# Mutating an antibody against ABC-three component system middle component 6

The surface covered by this binder was a patch of helices and adjoining loops on ABC-three component system middle component 6, from Acinetobacter. It mixed exposed aromatic rings with polar side chains, charged groups and accessible backbone. The binder was an antibody Fv, made of heavy-chain (HC) and light-chain (LC) variable domains.

Target sequence, possibly one domain of the protein: MLILTERNPDNSLYYLGSRVITFFYENNQEFYITELYSLISQEINLPFHRFILTLDWLFMLGIISDSHSGKVSLCI

Starting design: VH: EVQLVESGGGLVQPKGSLKLSCAASGFTFSNFAMNWVRQAPGKGLEWVARIMSEIDNYVTYYADSVKDRFTISRDDSQSMLYLQMNNLKTEDTAMYYCVRSSVTYWGQGTSVTVSS VL: DIQMTQSPASLSASVGETVTITCRASGNIFIELAWFQQKQGKSPQLLVYNANFLGDGVPSRFSGSGSGTQYSLKINSLQPEDFGSYYCQHDGDDPLTFGGGTKLEIK

This is the structural model for those sequences.
């Protein structure tokens, strides 16, 4: 039995996306993906695959970008 | 500092009931799924139940050994986790821990003894 | 469900030695792995989260590594306070799963 099969993924992606964006505004810097994950996971329960889906969604929207090897940041 | 403080353990007869509580502090309780984990004397760790956060609609999950007897619940306004244990059996005797989902933190435990 | 296989089940070592404990997951757990120490009569205490990040106040002689299905906890230069039981744990969307534990004893 998997938690994902019982949830509305669109609603959780909107919420998680807003949390990622807020985290970037509060910290105003670049992060490695695993570094970002470990910092955000201290503030909210966030399975890794949902984190990656959230980042993919924010990349598709142009809200975040890959600034260097393995780092991500907000697009202004 | 993350703190989880369990209470409500004690001695109870078989087929009896008990309600455990866990007071959480030092983090935003409503952001995390919460668990009960138990450890029988001299044994390893056994997951008992989980309740998801509001974003996941408070979905609950139970180990087969406790399903239909135990009910996990939470009160986000008071940062409290609960475990209602009904129809208790001697094999339910254990230390019960309140456990935050990842990043994982443990309480000190509350002891439950089911004995005739 | 993910199964965690922890080895060794017991380990004897002297103060000052370096030891390694391993966990294998039955499927990819993507760094969603934690290590805990449990001393006799006490609750488990976080050592490592997300495979290689140290918990607050954990000495730097502890380190975690691994990804995918294979993970290790390394303890450099063992101290007397390091003896006890160690557990790995996975916590993703699945229910919590635990390794069988490793009892680390003084030689």

Nothing here was measured: all structures and binding effects were computed predictions. Numbering runs sequentially along each chain, and residues without an HC or LC label belong to the target.

In the starting model, the HC complementarity-determining regions (CDRs) covered Ser12, Tyr15 and the stretch from Ser41 to Asn45, and reached Arg50. The LC lay against the helix carrying Tyr37 and Ser38, and against Pro47, Phe48 and His49. Each trial was built on and compared with the reference, the best design up to that point.

## Trial 1: LC Asp94 to Phe

With LC Asp94 changed to Phe, the binder was expected to bind about as tightly as before. Neither side chain at this CDR-L3 position held a lasting contact with the target, so the ring apparently had nothing to settle against. Elsewhere, LC Glu32 gained packing on Pro47 and LC Tyr49 on Ser38, but the starting design remained the reference.

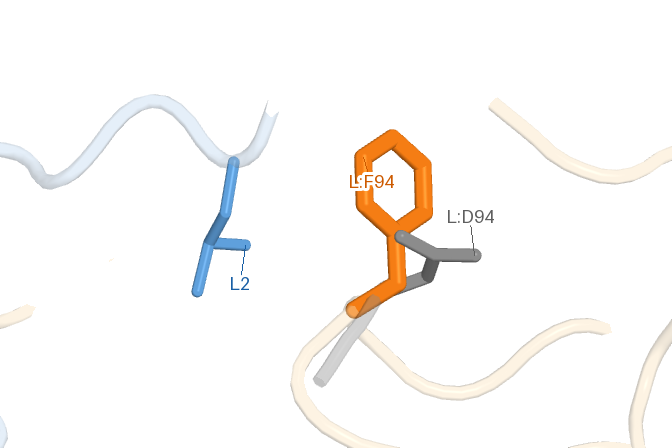
LC Asp94 to Phe near Leu2, with the old side chain in gray, the new one in orange and target residues in blue. The close-ups each come from a single predicted structure, whose polar contacts are dashed; a bond that most other predictions lack is treated as absent in the text.

## Trial 2: HC Phe32 to Leu, LC Ile31 to Phe, LC Glu32 to Lys

The variant with HC Phe32 to Leu, LC Ile31 to Phe and LC Glu32 to Lys was predicted to bind far less tightly, and could not be placed reliably on the target. In the reference, HC Phe32 in CDR-H1 lay across Glu43, Ile44 and Asn45. In CDR-L1, LC Ile31 touched Tyr37 and Phe48, while LC Glu32 hydrogen-bonded to the Phe48 backbone. Losing a ring, adding bulk or reversing a charge could each have disturbed the fit.

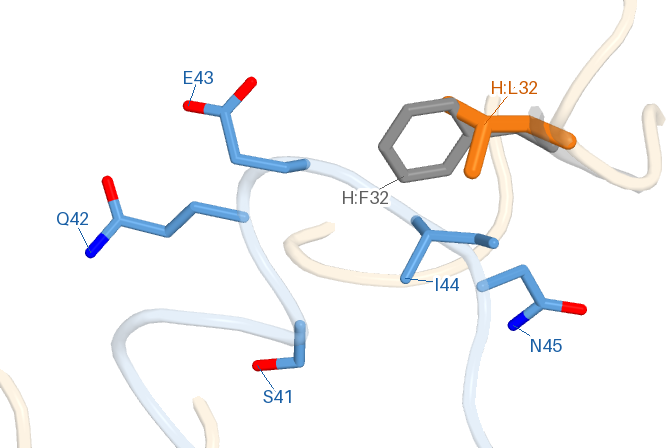
HC Phe32 to Leu beside Glu43, Ile44 and Asn45, with the variant laid onto the earlier pose.

## Trial 3: HC Ile55 to Thr, HC Asp56 to Trp, LC Phe53 to Thr

Combining HC Ile55 to Thr, HC Asp56 to Trp and LC Phe53 to Thr gave a large computed loss of affinity, with no dependable binding pose. In CDR-H2, HC Ile55 had rested on Ser12 and Tyr15, and HC Asp56 had formed a salt bridge with Arg50. LC Phe53 in CDR-L2 had covered Ser38. The threonines offered less nonpolar surface and Trp lacked the negative charge, but these effects could not be separated.

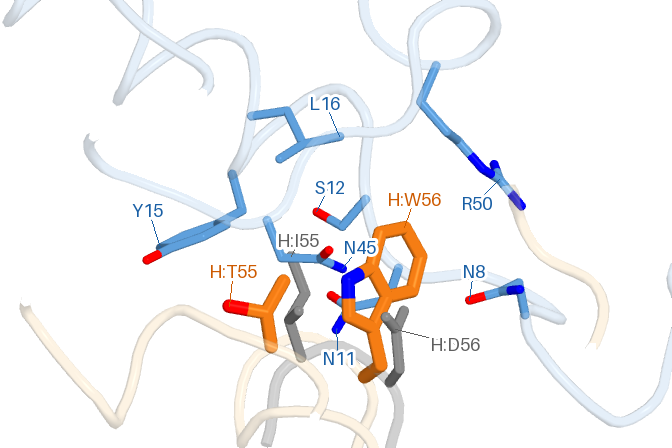
HC Asp56 to Trp and HC Ile55 to Thr near Ser12, Tyr15 and Arg50.

## Trial 4: HC Phe32 to His, HC Ser102 to Phe, LC Asp93 to Gln

When the binder carried HC Phe32 to His, HC Ser102 to Phe and LC Asp93 to Gln, its predicted affinity fell sharply and its placement became uncertain. His put a more polar ring against the Glu43 to Asn45 stretch. HC Ser102 in CDR-H3 had only grazed Ser41 and Asn45, yet a light contact need not mean spare room for Phe. Gln also altered the CDR-L3 residue that had touched Pro47 and hydrogen-bonded to His49.

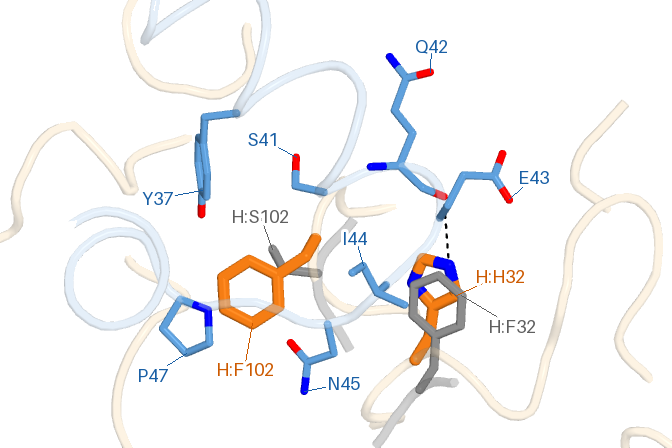
HC Phe32 to His and HC Ser102 to Phe around Ser41, Ile44 and Asn45.

## Trial 5: HC Phe32 to Gln, HC Ser102 to Tyr

Modeled together, HC Phe32 to Gln and HC Ser102 to Tyr appeared to impair binding severely, leaving no convincing pose. As in the previous trial, the phenyl ring over Glu43 to Asn45 was lost and a bulky ring replaced the serine near Ser41. Lost packing and crowding were both plausible, although neither position had been changed alone.

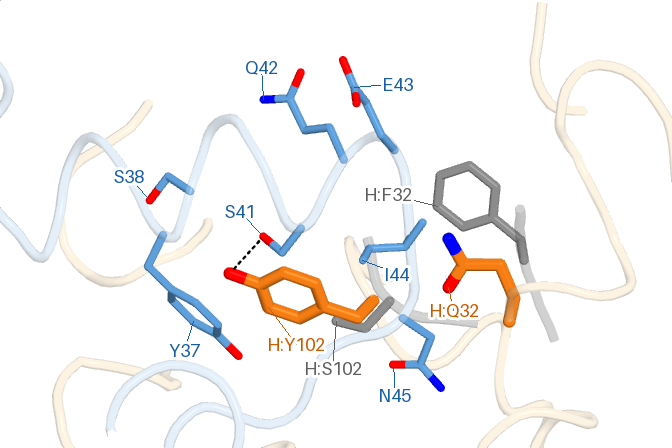
HC Phe32 to Gln and HC Ser102 to Tyr near Ser41, Glu43, Ile44 and Asn45.

## Trial 6: LC Asp94 to Asn

For LC Asp94 to Asn, the prediction was essentially unchanged affinity. The mutation removed a charge while preserving shape, and Asn, like Asp, made no persistent target contact. Together with the Phe result, this suggested a position outside the working interface. The reference stayed the same.

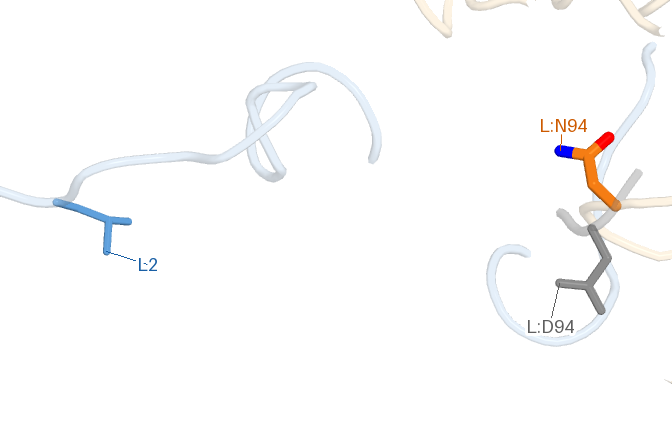
LC Asp94 to Asn near Leu2.

## Trial 7: HC Met52 to Gly

With HC Met52 changed to Gly, the binder was expected to hold the target about as well as the reference. This CDR-H2 methionine had only brushed Asn45, and Gly lost even that contact. The side chain therefore seemed to contribute little, and the mutation was not kept.

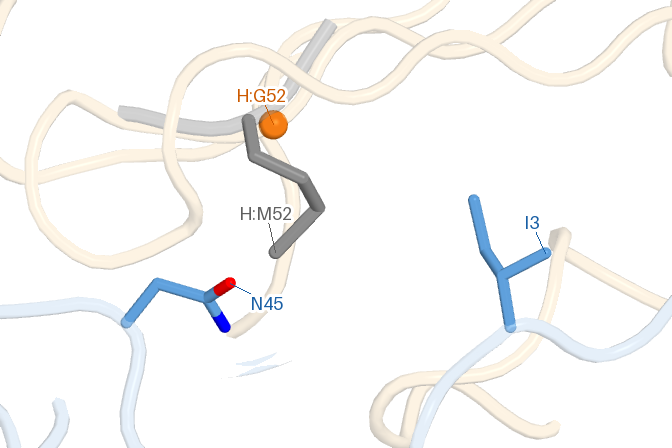
HC Met52 to Gly near Ile3 and Asn45.

## Trial 8: HC Asp56 to Glu, HC Val103 to Ile, LC Phe30 to Tyr

The variant with HC Asp56 to Glu, HC Val103 to Ile and LC Phe30 to Tyr was predicted to roughly match the reference. Each conservative replacement kept its role: HC Glu56 paired with Arg50, HC Ile103 in CDR-H3 lay on Ser41 and Gln42, and LC Tyr30 in CDR-L1 met Phe48. HC Ser102 gained packing on Asn45 and hydrogen bonds to the Ser41 and Ile44 backbone, while LC Tyr49 lost packing on Gln42. None of the mutations was retained.

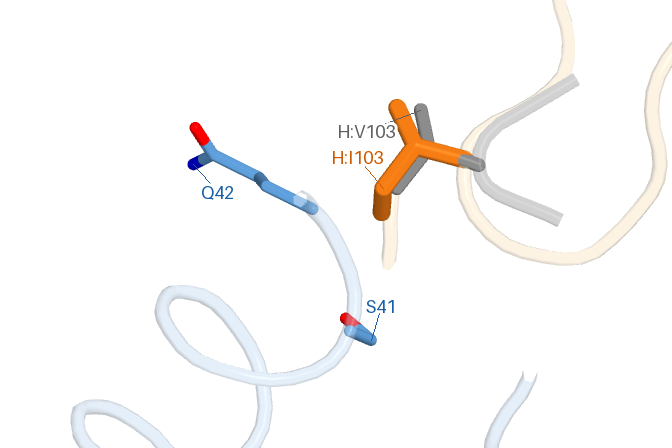
HC Val103 to Ile beside Ser41 and Gln42.

## Trial 9: HC Ser53 to Tyr

Changing HC Ser53 to Tyr brought a computed gain in affinity. Ser had made no lasting contact from this CDR-H2 position, whereas Tyr reached Ile44 and Asn45 and hydrogen-bonded to the Asn45 backbone. A ring tipped with a hydroxyl probably suited a loop offering both packing surface and exposed peptide groups. HC Ala33 also gained a backbone hydrogen bond to Asn45, although LC Ile31 lost contact with Tyr37. This variant became the reference.

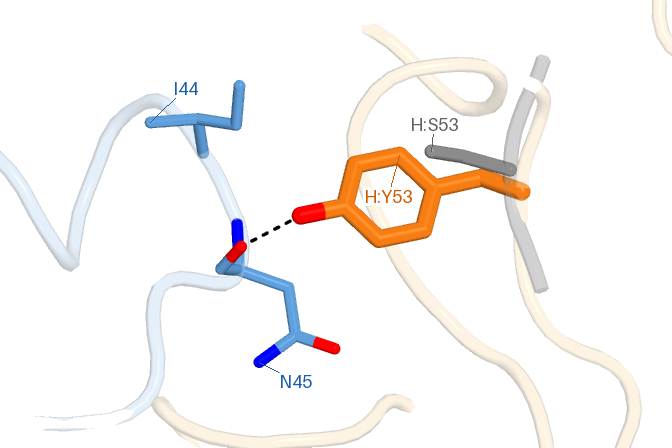
HC Ser53 to Tyr beside Ile44 and Asn45.

## Trial 10: LC Asp93 to Tyr

When the binder carried LC Asp93 to Tyr, its predicted affinity held about steady. In the new reference, this Asp hydrogen-bonded to His49 and formed a salt bridge with Arg50. Tyr gave up both but packed more widely, over Arg7, Pro47, His49 and Arg50, and hydrogen-bonded to Arg50. HC Asp56 lost its pairing with Arg7, and LC Asn50 its bond to Ser41. Added packing may have offset the lost polar contacts, and Asp stayed.

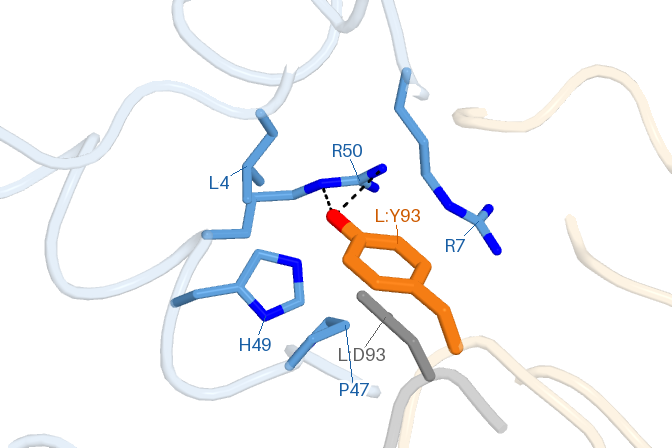
LC Asp93 to Tyr among Arg7, Pro47, His49 and Arg50.

## Trial 11: HC Asp56 to Pro

In the model, HC Asp56 to Pro appeared to weaken binding. Asp had formed salt bridges with Arg7 and Arg50, while Pro made no steady contact. Nearby, HC Tyr53 traded its packing on Ile44 and Asn45 for Tyr15, and HC Ile55 left Leu16. This single mutation supported keeping an acid here, consistent with the tolerated Glu, although proline may also have distorted the loop.

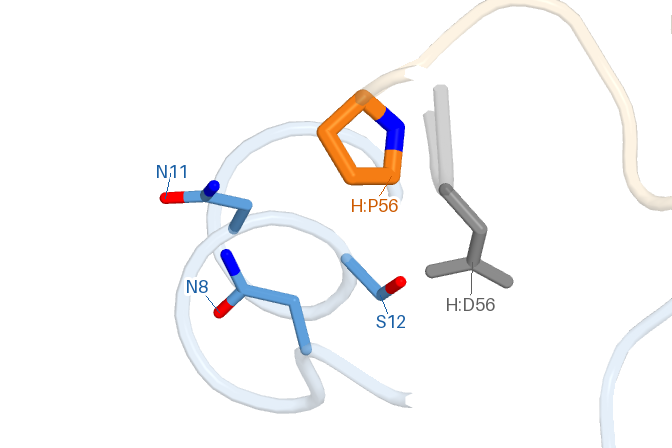
HC Asp56 to Pro near Asn8, Asn11 and Ser12, with the old binder laid onto the new pose.

## Trial 12: HC Asn31 to Ile, HC Asn57 to Gln

For HC Asn31 to Ile with HC Asn57 to Gln, the prediction was a large loss of affinity, and no reliable pose emerged. HC Asn31 in CDR-H1 had hydrogen-bonded to Tyr15 and the Glu43 backbone, touched Ile44 and made a backbone bond with Asn45. An Ile side chain cannot hydrogen-bond. HC Asn57 in CDR-H2 had merely skimmed Arg7, making HC position 31 the likelier cause.

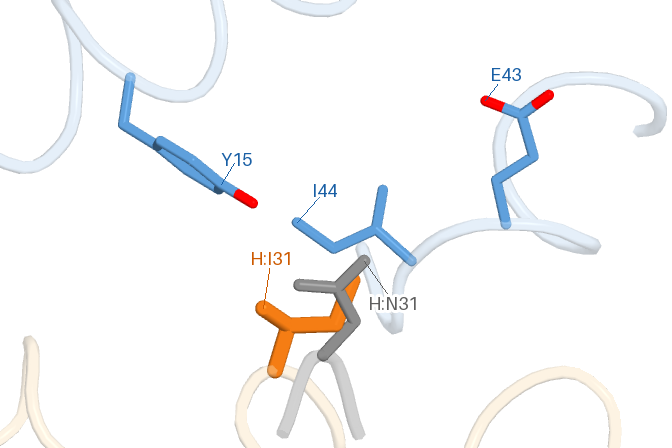
HC Asn31 to Ile near Tyr15, Glu43 and Ile44, with the variant laid onto the earlier pose.

## Trial 13: HC Tyr53 to Asp, HC Ile55 to Leu, LC Phe53 to Tyr

With HC Tyr53 to Asp, HC Ile55 to Leu and LC Phe53 to Tyr, the binder was expected to bind less tightly. HC Leu55 still met Ser12, Tyr15 and Leu16, and LC Tyr53 still covered Ser38. HC Asp53, however, only grazed Asn45, giving up the tyrosine's packing and hydrogen bond. HC Asn31 lost its bond to Tyr15, and HC Ala33 its bond to Asn45. Given trial 9, removing HC Tyr53 was the most plausible explanation.

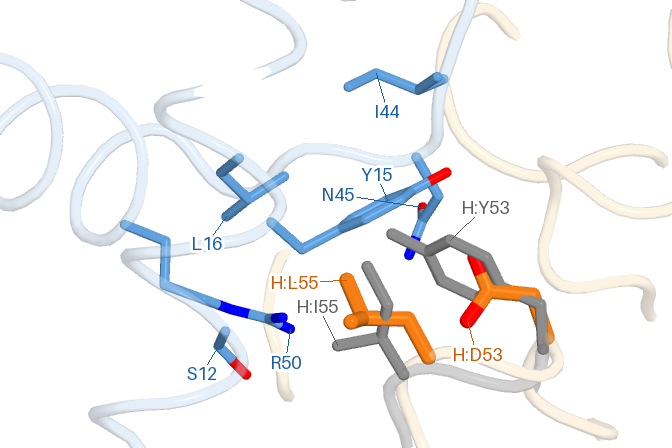
HC Ile55 to Leu and HC Tyr53 to Asp near Ser12, Tyr15, Leu16, Ile44 and Asn45.

## Trial 14: HC Asn31 to Asp, HC Ala33 to Arg, LC Phe53 to Trp

The variant with HC Asn31 to Asp, HC Ala33 to Arg and LC Phe53 to Trp was predicted to bind more tightly than the reference. HC Asp31 kept the Tyr15, Ile44 and Asn45 contacts and exchanged the Glu43 hydrogen bond for a salt bridge with Arg19. The long HC Arg33 side chain in CDR-H1 bonded to Asn45 and lay against Pro47.

LC Trp53 spread across Glu35, Ser38 and Leu39 and hydrogen-bonded to Ser38, as an indole can and a phenyl ring cannot. HC Tyr53 lost its packing on Ile44. Any of the mutations could have helped, and all three entered the new reference.

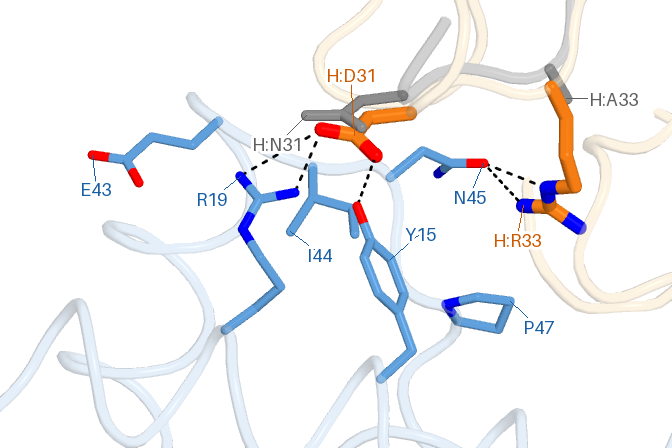
HC Asn31 to Asp and HC Ala33 to Arg near Tyr15, Arg19, Asn45 and Pro47.

## Trial 15: HC Asn57 to Gln

On its own, HC Asn57 to Gln left the computed affinity about the same. The longer amide brushed Asn8 as well as Arg7 without engaging either firmly, and was not kept. Although the reference had changed, this pointed further toward HC Asn31 to Ile as the problem in trial 12.

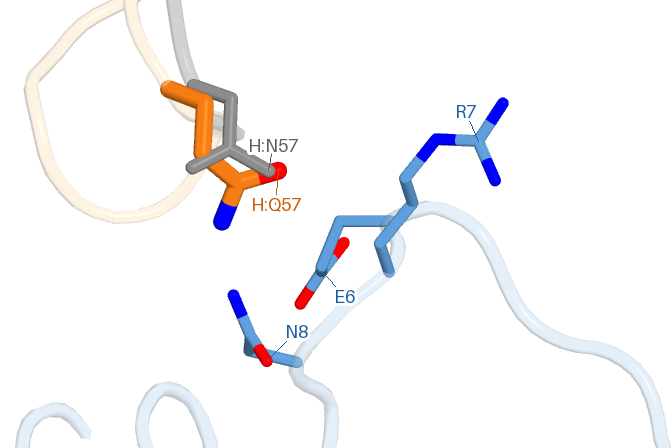
HC Asn57 to Gln near Glu6, Arg7 and Asn8.

## Trial 16: HC Ile55 to Ser, HC Ser101 to Leu, LC Trp53 to Ile

When the binder carried HC Ile55 to Ser, HC Ser101 to Leu and LC Trp53 to Ile, its predicted affinity dropped steeply, with no trustworthy pose. HC Ile55 had packed on Leu16 and made a backbone hydrogen bond to Ser12, while HC Ser101 in CDR-H3 sat against Asn45. Shrinking HC Ile55, crowding Asn45 or removing the indole from Glu35, Ser38 and Leu39 could each have contributed.

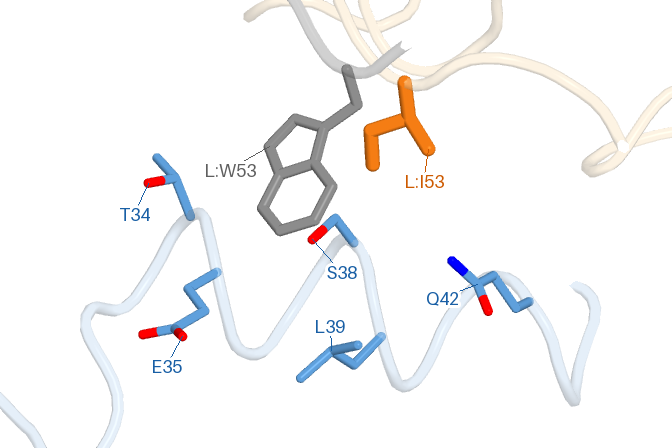
LC Trp53 to Ile beside Glu35, Ser38 and Leu39.

## Trial 17: HC Asp31 to Gly, HC Asp56 to Trp

Modeled as a pair, HC Asp31 to Gly and HC Asp56 to Trp appeared to impair binding greatly, and the complex could not be modeled with confidence. Gly had no side chain to reach Tyr15 or Arg19, and Trp could not form salt bridges with Arg7 and Arg50. Removing both acids probably cost the HC its charge match with the target.

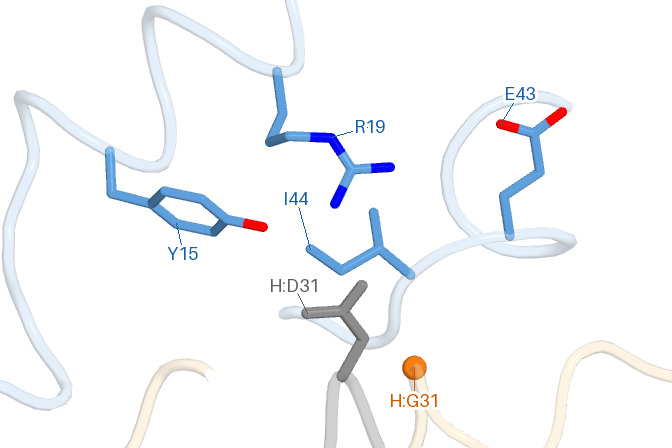
HC Asp31 to Gly near Tyr15, Arg19, Glu43 and Ile44.

## Trial 18: HC Ile55 to Trp, LC Phe30 to Ile

For HC Ile55 to Trp with LC Phe30 to Ile, the prediction was a gain in affinity. HC Trp55 gave up the Leu16 contact and the backbone bond to Ser12, but packed across Ser12, Tyr15 and Ile44. LC Ile30 kept the contact with Phe48, which LC Ile31 now also touched. The broad indole may have bridged the helix and neighboring loop better, though neither mutation was tested alone. Both were carried into the new reference.

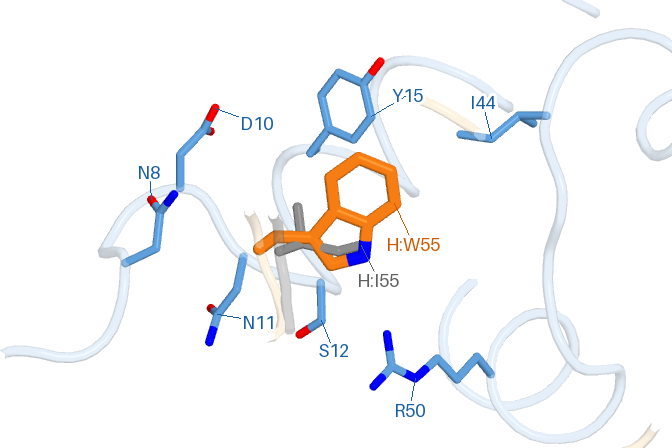
HC Ile55 to Trp near Ser12, Tyr15 and Ile44.

## The resulting design

The trial 18 variant was the best overall: VH: EVQLVESGGGLVQPKGSLKLSCAASGFTFSDFRMNWVRQAPGKGLEWVARIMYEWDNYVTYYADSVKDRFTISRDDSQSMLYLQMNNLKTEDTAMYYCVRSSVTYWGQGTSVTVSS VL: DIQMTQSPASLSASVGETVTITCRASGNIIIELAWFQQKQGKSPQLLVYNANWLGDGVPSRFSGSGSGTQYSLKINSLQPEDFGSYYCQHDGDDPLTFGGGTKLEIK

It carried HC Asn31 to Asp, HC Ala33 to Arg, HC Ser53 to Tyr, HC Ile55 to Trp, LC Phe30 to Ile and LC Phe53 to Trp. It was predicted to bind far better than the starting design, although confidence in the modeled interface was only moderate.

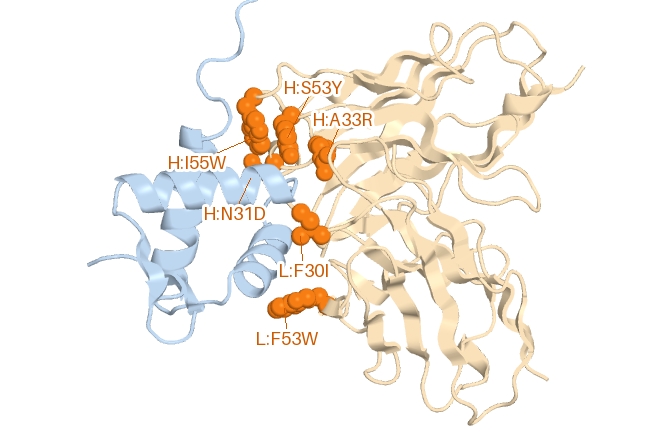
The whole final complex, with the target in pale blue, the binder in pale orange and side chains that differ from the start as orange spheres.

## What this target wants from a binder

The predictions favored close coverage of the loop around Ile44 and Asn45, with Phe at HC 32, Tyr at HC 53 and Arg at HC 33. Charge pairing flanked this center: an acid at HC 31 faced Arg19, and one at HC 56 faced Arg7 and Arg50.

Broad aromatic side chains were favored at HC 55, across Ser12, Tyr15 and Ile44, and at LC 53, along Glu35, Ser38 and Leu39. Phe48 accepted aromatic or aliphatic partners at LC 30, with LC Ile31 and LC Glu32 alongside. Of the retained mutations, only HC Tyr53 had its predicted benefit shown in isolation.

The predictions argued against proline at HC 56. Less directly, because these changes came in combinations, they disfavored replacing HC Phe32, losing the polar side chain at HC 31, putting Trp at HC 56, shrinking HC 55 or LC 53, and adding bulk at HC 101 or 102. The changes tried alone at HC 52, HC 57, LC 93 and LC 94 made little predicted difference.